Changing a minibinder against a PadR domain protein

The target is a transcription regulator PadR N-terminal domain-containing protein from Caldisericota.

Target sequence: MERYKKCSIVSLLLKVAEEKNPFKISFFSSRKLIAFYILYLLNKKDFYGQELMLKIQEDSKGMWIANPGFVYPVLKRLRREGLIEGAWSKDSPHPRLIYSMTEKGKSEYKEVYSVLKGKYDEFLEKLEMLKKEVFSNERNSK

Starting binder sequence: DDKYIKVFKFILKLVEQVYKESNKSGGKNNEKEFNNELGYVMDRVFEEFGDEFDDDDEDIYDIIWFIIKLLLRLLKKLSQ

This is the structural model for those sequences.
């Protein structure tokens, strides 16, 4: 029995590639995007949870409200699925839980990145076609 | 029910510990130290109890974060 070939969060991200309707609301759900963004950040360096919340909020210029309720459930799922791991910092009386990507996480991130990049480019092309059709009657202002 | 009581007791114990450590160090209250203490308690609660919460219960993490902040600020204010 082949129960799962990919982590469930990766499977959810890859289902985005199967979606043909660019206006389906679930296509760009915040949880999927935050999960992908967290993997992107951890592919660059290690972070702790509070640090991730601040970085996501800063990078999105407030478009994403990266409160604990969005970030920590994603971290929990990524750890459970073996994509990231946590280790306590060596600092001080108040150590932090530092997250890093596993080898599995790096491999699956590369796969998701490739698929989502292709899907993103496809949707951008469709949005440009829609924009030209909807705004095709704009006056030439000279 | 029983797990939420355990979580709250755990938060209280950790916040009390942080409060006592702060008092021994002169009781200074600055934003950097507060943020570090908040993050520490949150990370401890998450590591200890995170797997016991429903995967879809996002509110519990926000509630825990709020409770930790409230207790830390209250204890630091009372120490002044």
């Amino acid at each position: 029995m082949e129960r799962y070939k990919k982590c469930s969060i990766v499977s959810l991200l890859l289902k985005v590639a199967e979606e043909k309707n660019p206006f389906k609301i679930s296509f760009f759900s915040s949880r999927k995007l935050i999960a992908f963004y967290i993997l992107y950040l951890l592919n660059k360096k290690d972070f702790y949870g509070q640090e991730l919340m601040l970085k996501i909020q800063e990078d999105s210029k407030g478009m994403w409200i990266a409160n604990p309720g969005f970030v920590y459930p994603v971290l929990k799922r990524l750890r459970r699925e073996g994509l990231i791991e946590g280790a306590w910092s060596k600092d001080s009386p108040h150590p932090r839980l530092i997250y890093s990507m596993t080898e599995k996480g790096k491999s699956e991130y590369k796969e998701v990145y490739s698929v989502l990049k292709g899907k993103y480019d496809e949707f951008l092309e469709k949005l440009e076609m829609l924009k030209k059709e909807v705004f095709s009657n704009e006056r030439n202002s000279k | 029910d029983d797990k939420y009581i355990k979580v709250f007791k755990f938060i209280l114990k950790l916040v009390e510990q942080v409060y006592k450590e702060s008092n021994k160090s002169g009781g200074k209250n600055n934003e950097k130290e507060f943020n570090n203490e908040l993050g520490y308690v949150m990370d401890r609660v998450f590591e200890e109890f995170g797997d016991e919460f429903d995967d879809d219960d996002e509110d519990i993490y926000d509630i825990i974060w709020f409770i930790i902040k409230l207790l830390l600020r209250l204890l630091k204010k009372l120490s002044q």

All structures here are computed, and every effect on binding is a prediction drawn from them rather than a measurement.

What happens when the binder takes G50W and F53W? The mutant scores level with the starting design. Both positions still hydrogen-bond to target K76 through the backbone, which needs no particular side chain. W50 adds packing against target K76 and R79, but binder F46 loses K76 and binder W65 loses target Q50 and M53, so gains and losses may cancel. Changes are carried forward only when a mutant scores higher, so these are dropped.

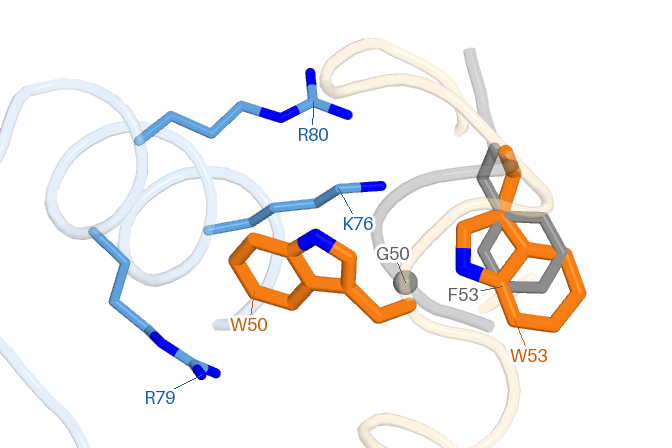
G50W and F53W near target K76, R79 and R80, with old side chains gray, new ones orange and target residues blue. These views use one predicted model apiece and draw its polar contacts as dashes; a bond that most other predictions lack is treated as absent in the text.

How do E47Q and E58P fare? Predicted binding is about the same. In the binder's second helix, Q47 replaces a salt bridge to target R79 with a hydrogen bond and still rests on target W88. In the third helix, P58 gives up the salt bridge to target R31 but stays against target G69. Neither negative charge appears essential.

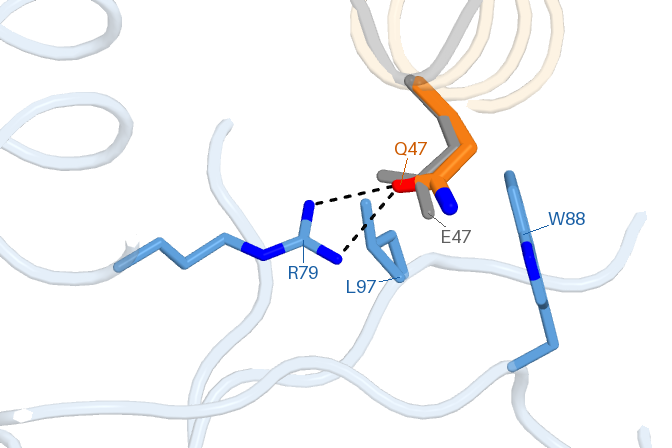
E47Q beside target R79, W88 and L97.

What about E37Q, D43P and Y61H together? The modelled interaction gets much weaker. Binder D43 hydrogen-bonded to target Y72 and the backbone of target L97; proline cannot make those bonds and tends to distort a helix. H61 keeps only target P73, where tyrosine also covered P68 and Y72. Q37 remains at the fringe, and the binder shifts on the target. Positions 43 and 61 are both plausible causes.

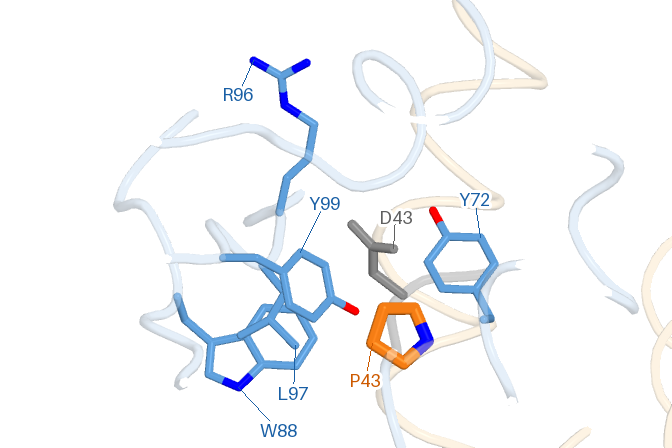
D43P among target Y72, W88, R96, L97 and Y99.

Do E21R and Y40V alter the prediction? Yes, the mutant is predicted to bind worse. R21, in the binder's first helix, leans on target H94 without the hydrogen bond that glutamate made. V40 touches target H94 and R96 but leaves P95, and binder D43 loses its bond to target Y72. A looser hold on this target loop may contribute, though the changes cannot be separated.

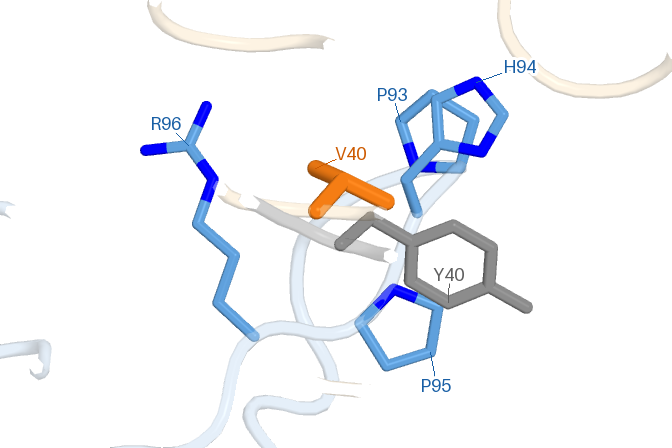
Y40V next to target P93, H94, P95 and R96.

What comes of N36F, R44K and Y61V? This mutant scores below the best design so far. Binder position 36 gains packing and a backbone hydrogen bond with target R96, and K44 lies on target W88 as arginine did. V61 contacts target P68 and G69 but no longer Y72 or P73. The likeliest explanation is that valine is too short to replace the ring.

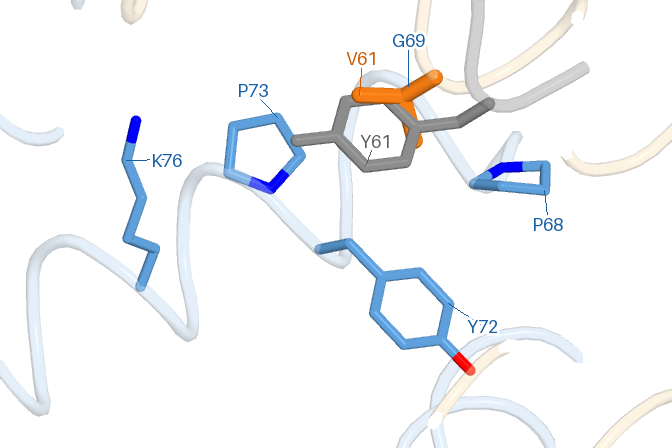
Y61V with target P68, G69, Y72 and P73.

How does the binder respond to F46L and E47I? The modelled interaction holds steady. Binder L46 stays on target Y72 while losing K76. I47 trades the salt bridge to target R79 for nonpolar contact with L97, alongside W88. Binder D43 also loses its bond to target Y72. This patch seems to accept hydrophobic packing in place of some polar contacts.

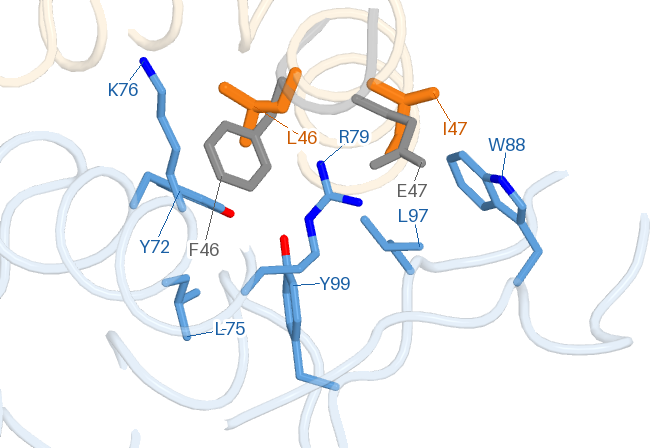
F46L and E47I facing target Y72, K76, R79, W88 and L97.

Where do R44I, F53Y and D62W lead? The mutant is predicted to bind far worse. No reliable placement on the target emerges, so its contacts cannot be read. Previously, binder R44 lay on target W88, F53 bonded through its backbone to target K76, and D62 bonded to target N67 and the G69 backbone. Tryptophan might crowd that last, polar spot, but any of the changes could be responsible.

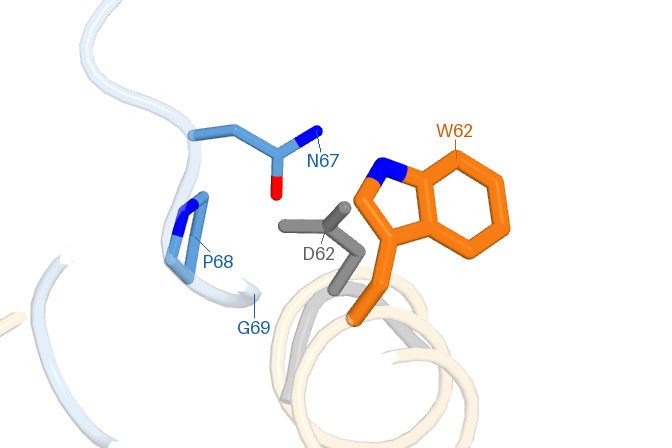
D62W beside target N67, P68 and G69.

What is the effect of D56E and W65I? The modelled interaction gets weaker. E56, in a binder loop, preserves the salt bridge to target R31. In the third helix, W65 spanned target Q50, M53 and P68, whereas isoleucine reaches only P68. Binder Y61 also slips from target P68 to G69. Losing the broad tryptophan ring is the more probable cause.

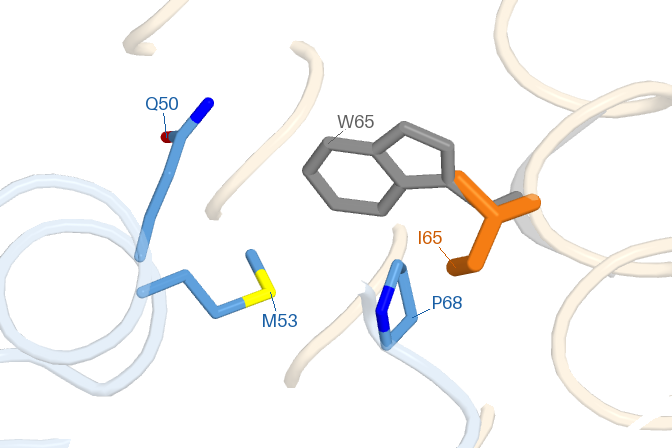
W65I opposite target Q50, M53 and P68.

And if the changes are E37Q and F46H? Predicted binding is worse. Binder position 37 only grazes target H94 either way, and H46 sits against target Y72 and K76 just as phenylalanine did, so the contacts do not explain the result. Since leucine was tolerated at 46, histidine may simply be too polar there.

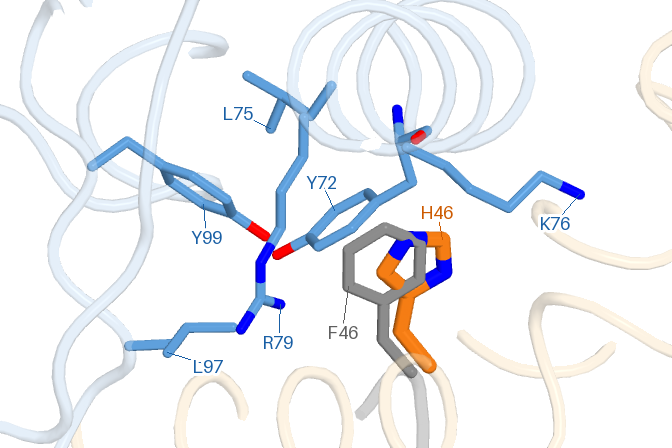
F46H near target Y72, L75, K76 and L97.

What do S22D, S25R and E37A do? The mutant is predicted to bind better. Neither serine in the binder's first helix had a lasting contact. Now D22 hydrogen-bonds to target H94, as binder E21 lets go of it, and the long R25 side chain reaches target P93. A37 stays peripheral, while binder Y40 gains target W88. Wider coverage of the target loop may explain the gain, though no change is isolated. All three are carried forward in the new best design so far.

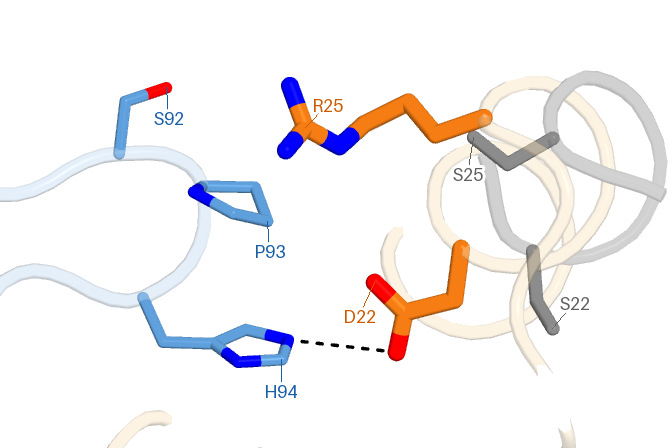
S22D and S25R alongside target S92, P93 and H94.

On that background, what follows from L38F and Y61L? The mutant scores far below the best design so far. Binder position 38 hardly meets target Q50 in either form. L61 touches only target G69, abandoning P68, Y72 and P73, and binder G50 and F53 lose their backbone bonds to target K76. A new salt bridge from binder D51 to target R80 evidently does not compensate. Histidine, valine and leucine at 61 have each accompanied a decline, suggesting that tyrosine fits especially well.

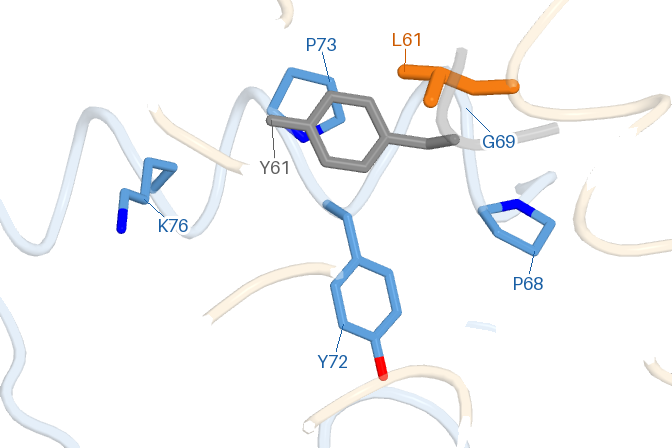
Y61L against target P68, G69, Y72 and P73.

How do Y40W, D43Q and F53L compare? Here the modelled interaction becomes much weaker. Binder Q43 hydrogen-bonds to target Y99 instead of Y72 and the L97 backbone. W40 loses target W88, and L53 loses the backbone bond to target K76. The contacts of binder D22 and R25 with the target loop also vanish. Glutamine may be too long to reproduce aspartate's geometry, but the damage is widespread and its source uncertain.

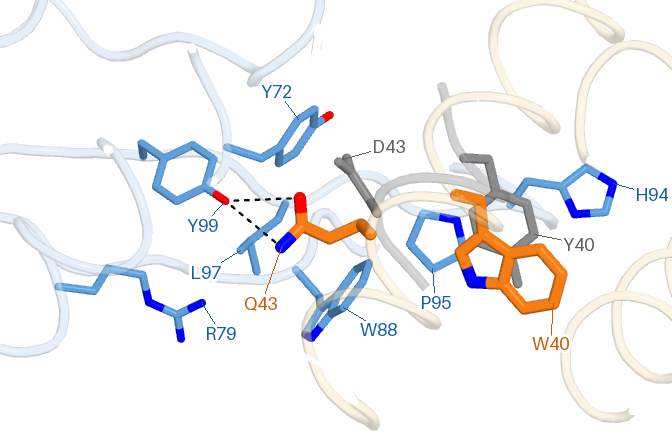
D43Q and Y40W among target Y72, W88, H94, P95, L97 and Y99.

What results from N36I and D62A? The pair is predicted to bind worse. In the best design so far, binder N36 touches target H94 and hydrogen-bonds to R96; isoleucine only rests against R96. A62 has no stable contact, whereas aspartate lay against target N67 and bonded to the G69 backbone. Both changes remove hydrogen-bonding groups, and either loss could matter.

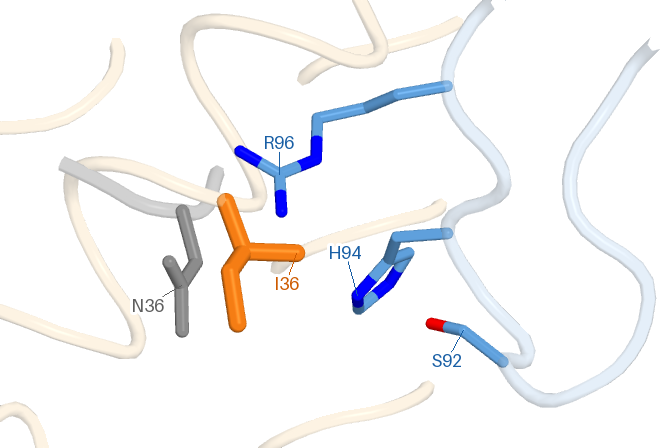
N36I near target S92, H94 and R96.

What if the binder carries R25I, E47Q and E58R? It scores about even with the best design so far. I25 leaves target P93, Q47 again hydrogen-bonds to target R79, and R58 loses target R31 while staying on G69 and P73. Binder D22 also loses its bond to target H94. That even a charge reversal is tolerated suggests the salt bridge at 58 contributes little, and R25 looks replaceable in this combination.

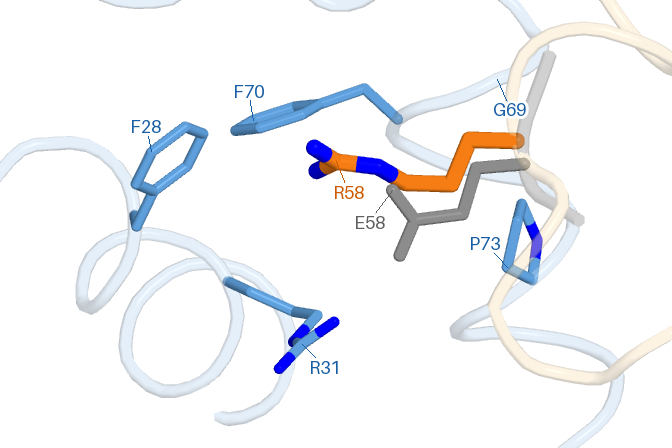
E58R with target R31, G69, F70 and P73.

How does the model treat N36Y and D55Q? The modelled interaction weakens. Binder Y36 lies against target H94 and R96, bonding to the H94 backbone instead of R96. In the binder's loop, D55 formed salt bridges with target K76 and R80, while neutral glutamine keeps only a hydrogen bond to R80. This basic patch probably prefers an acid, although bulk at 36 could also be costly.

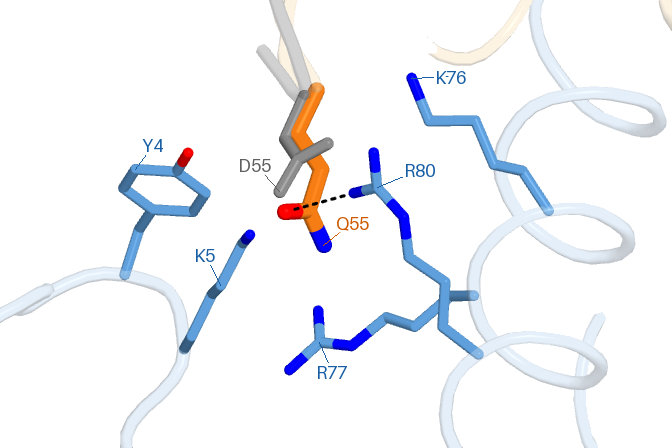
D55Q facing target K76, R77 and R80.

What about E58A with D62N? Predicted binding is essentially unchanged. Binder A58 retains target G69 and gives up R31 and P73. N62 preserves aspartate's contact with target N67 and its bond to the G69 backbone. Set beside the alanine mutant, this suggests that position 62 needs a small hydrogen-bonding group more than a charge.

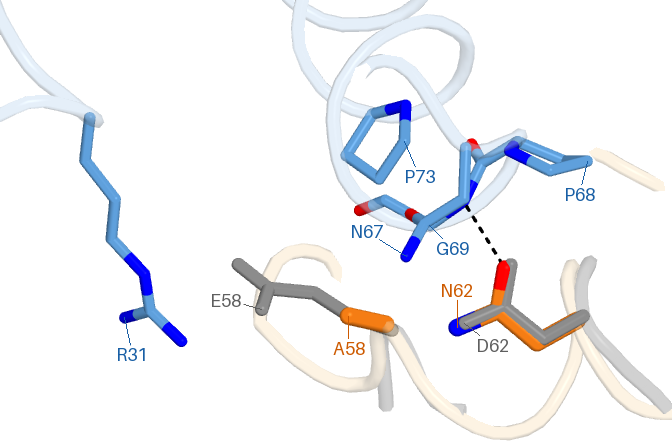
D62N and E58A near target R31, N67, P68, G69 and P73.

What do N36D and W65L produce? This mutant is predicted to bind much worse. Binder D36 forms a salt bridge with target R96 and moves from H94 to P93. L65, like isoleucine earlier, keeps target P68 but loses Q50 and M53. The shared loss points toward the missing tryptophan, though every replacement of N36 has also come in a lower-scoring mutant.

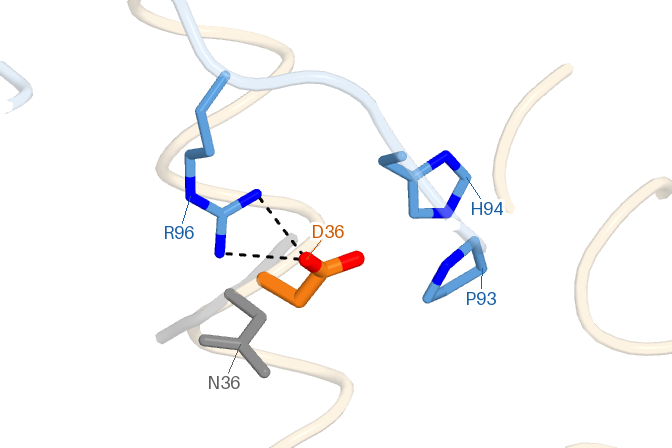
N36D beside target P93, H94 and R96.

How do Y40S and E58A turn out? The mutant scores above the best design so far. Binder S40 gives up packing on target W88 and P95, stays against H94, and hydrogen-bonds to the P95 backbone. Binder E21 regains its bond to target H94, and both E21 and D22 settle against that ring, although binder N36 loses its bond to target R96. A58 again touches only target G69. Since E58A with D62N made little difference, serine is the likelier contributor, perhaps letting the target loop approach with a bond that valine and tryptophan did not make. Both changes are carried forward.

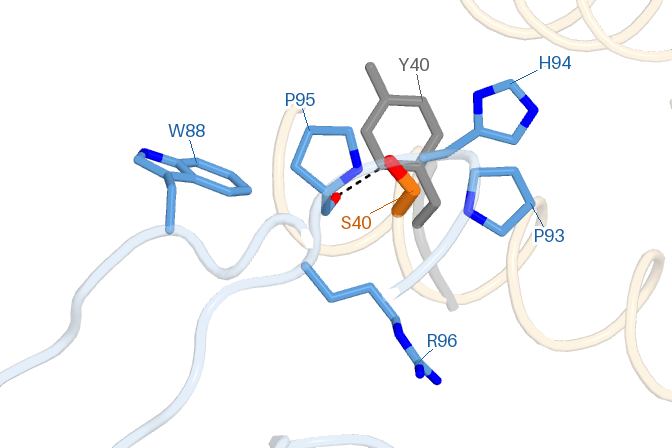
Y40S next to target W88, H94, P95 and R96.

What happens with D43P, E47Q and A58L? Predicted binding is far worse. The model finds no dependable arrangement of the complex, leaving no new contacts to compare. Previously, binder D43 bonded to target Y72 and L97, E47 paired with target R79, and A58 touched target G69. E47Q and several residues at 58 were tolerated earlier, so suspicion falls on proline, which again removes a hydrogen-bonding side chain from within a helix.

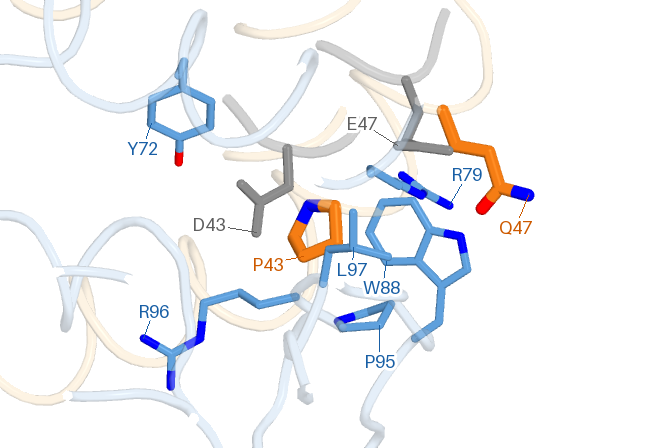
D43P and E47Q laid onto the earlier design's pose, with target Y72, R79, W88 and L97.

Which design comes out best overall? It carries S22D, S25R, E37A, Y40S and E58A, is predicted to bind better than the start, and has a confidently modelled interface.

Final binder sequence: DDKYIKVFKFILKLVEQVYKEDNKRGGKNNEKEFNNALGSVMDRVFEEFGDEFDDDDADIYDIIWFIIKLLLRLLKKLSQ

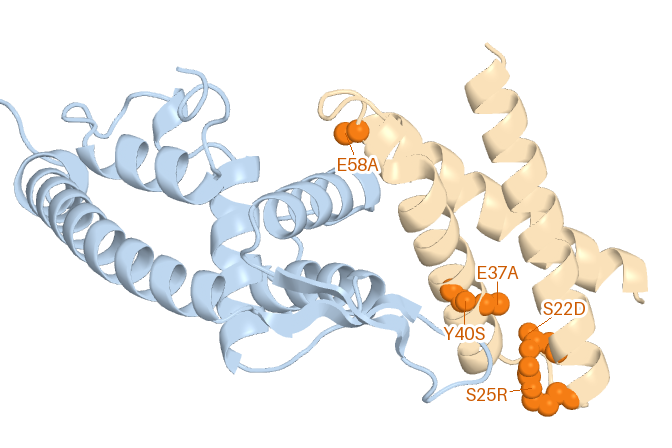
The whole final complex, with the target pale blue, the binder pale orange and side chains that differ from the start as orange spheres.

What, then, does this target want? Although changes were always tested in groups, the predictions favor large aromatics on the binder's third helix: Y61 across target P68, Y72 and P73, and W65 across target Q50, M53 and P68. Between them, binder position 62 suits aspartate or asparagine, bonding to the target's G69 backbone. On the second helix, they favor D43 bonding to target Y72 and the L97 backbone, and a hydrophobic residue at 46. In the binder's loop, they favor acidic D55 against target K76 and R80.

Around target H94, the preferred arrangement is polar: binder E21, D22 and N36 make hydrogen bonds, with small S40 bonding to the target's P95 backbone and R25 resting on target P93. Binder positions 47 and 58 are forgiving, and their salt bridges appear optional. The predictions argue against proline or glutamine at 43, smaller side chains at 61 or 65, histidine at 46, alanine or tryptophan at 62, and replacing N36 or neutralizing D55.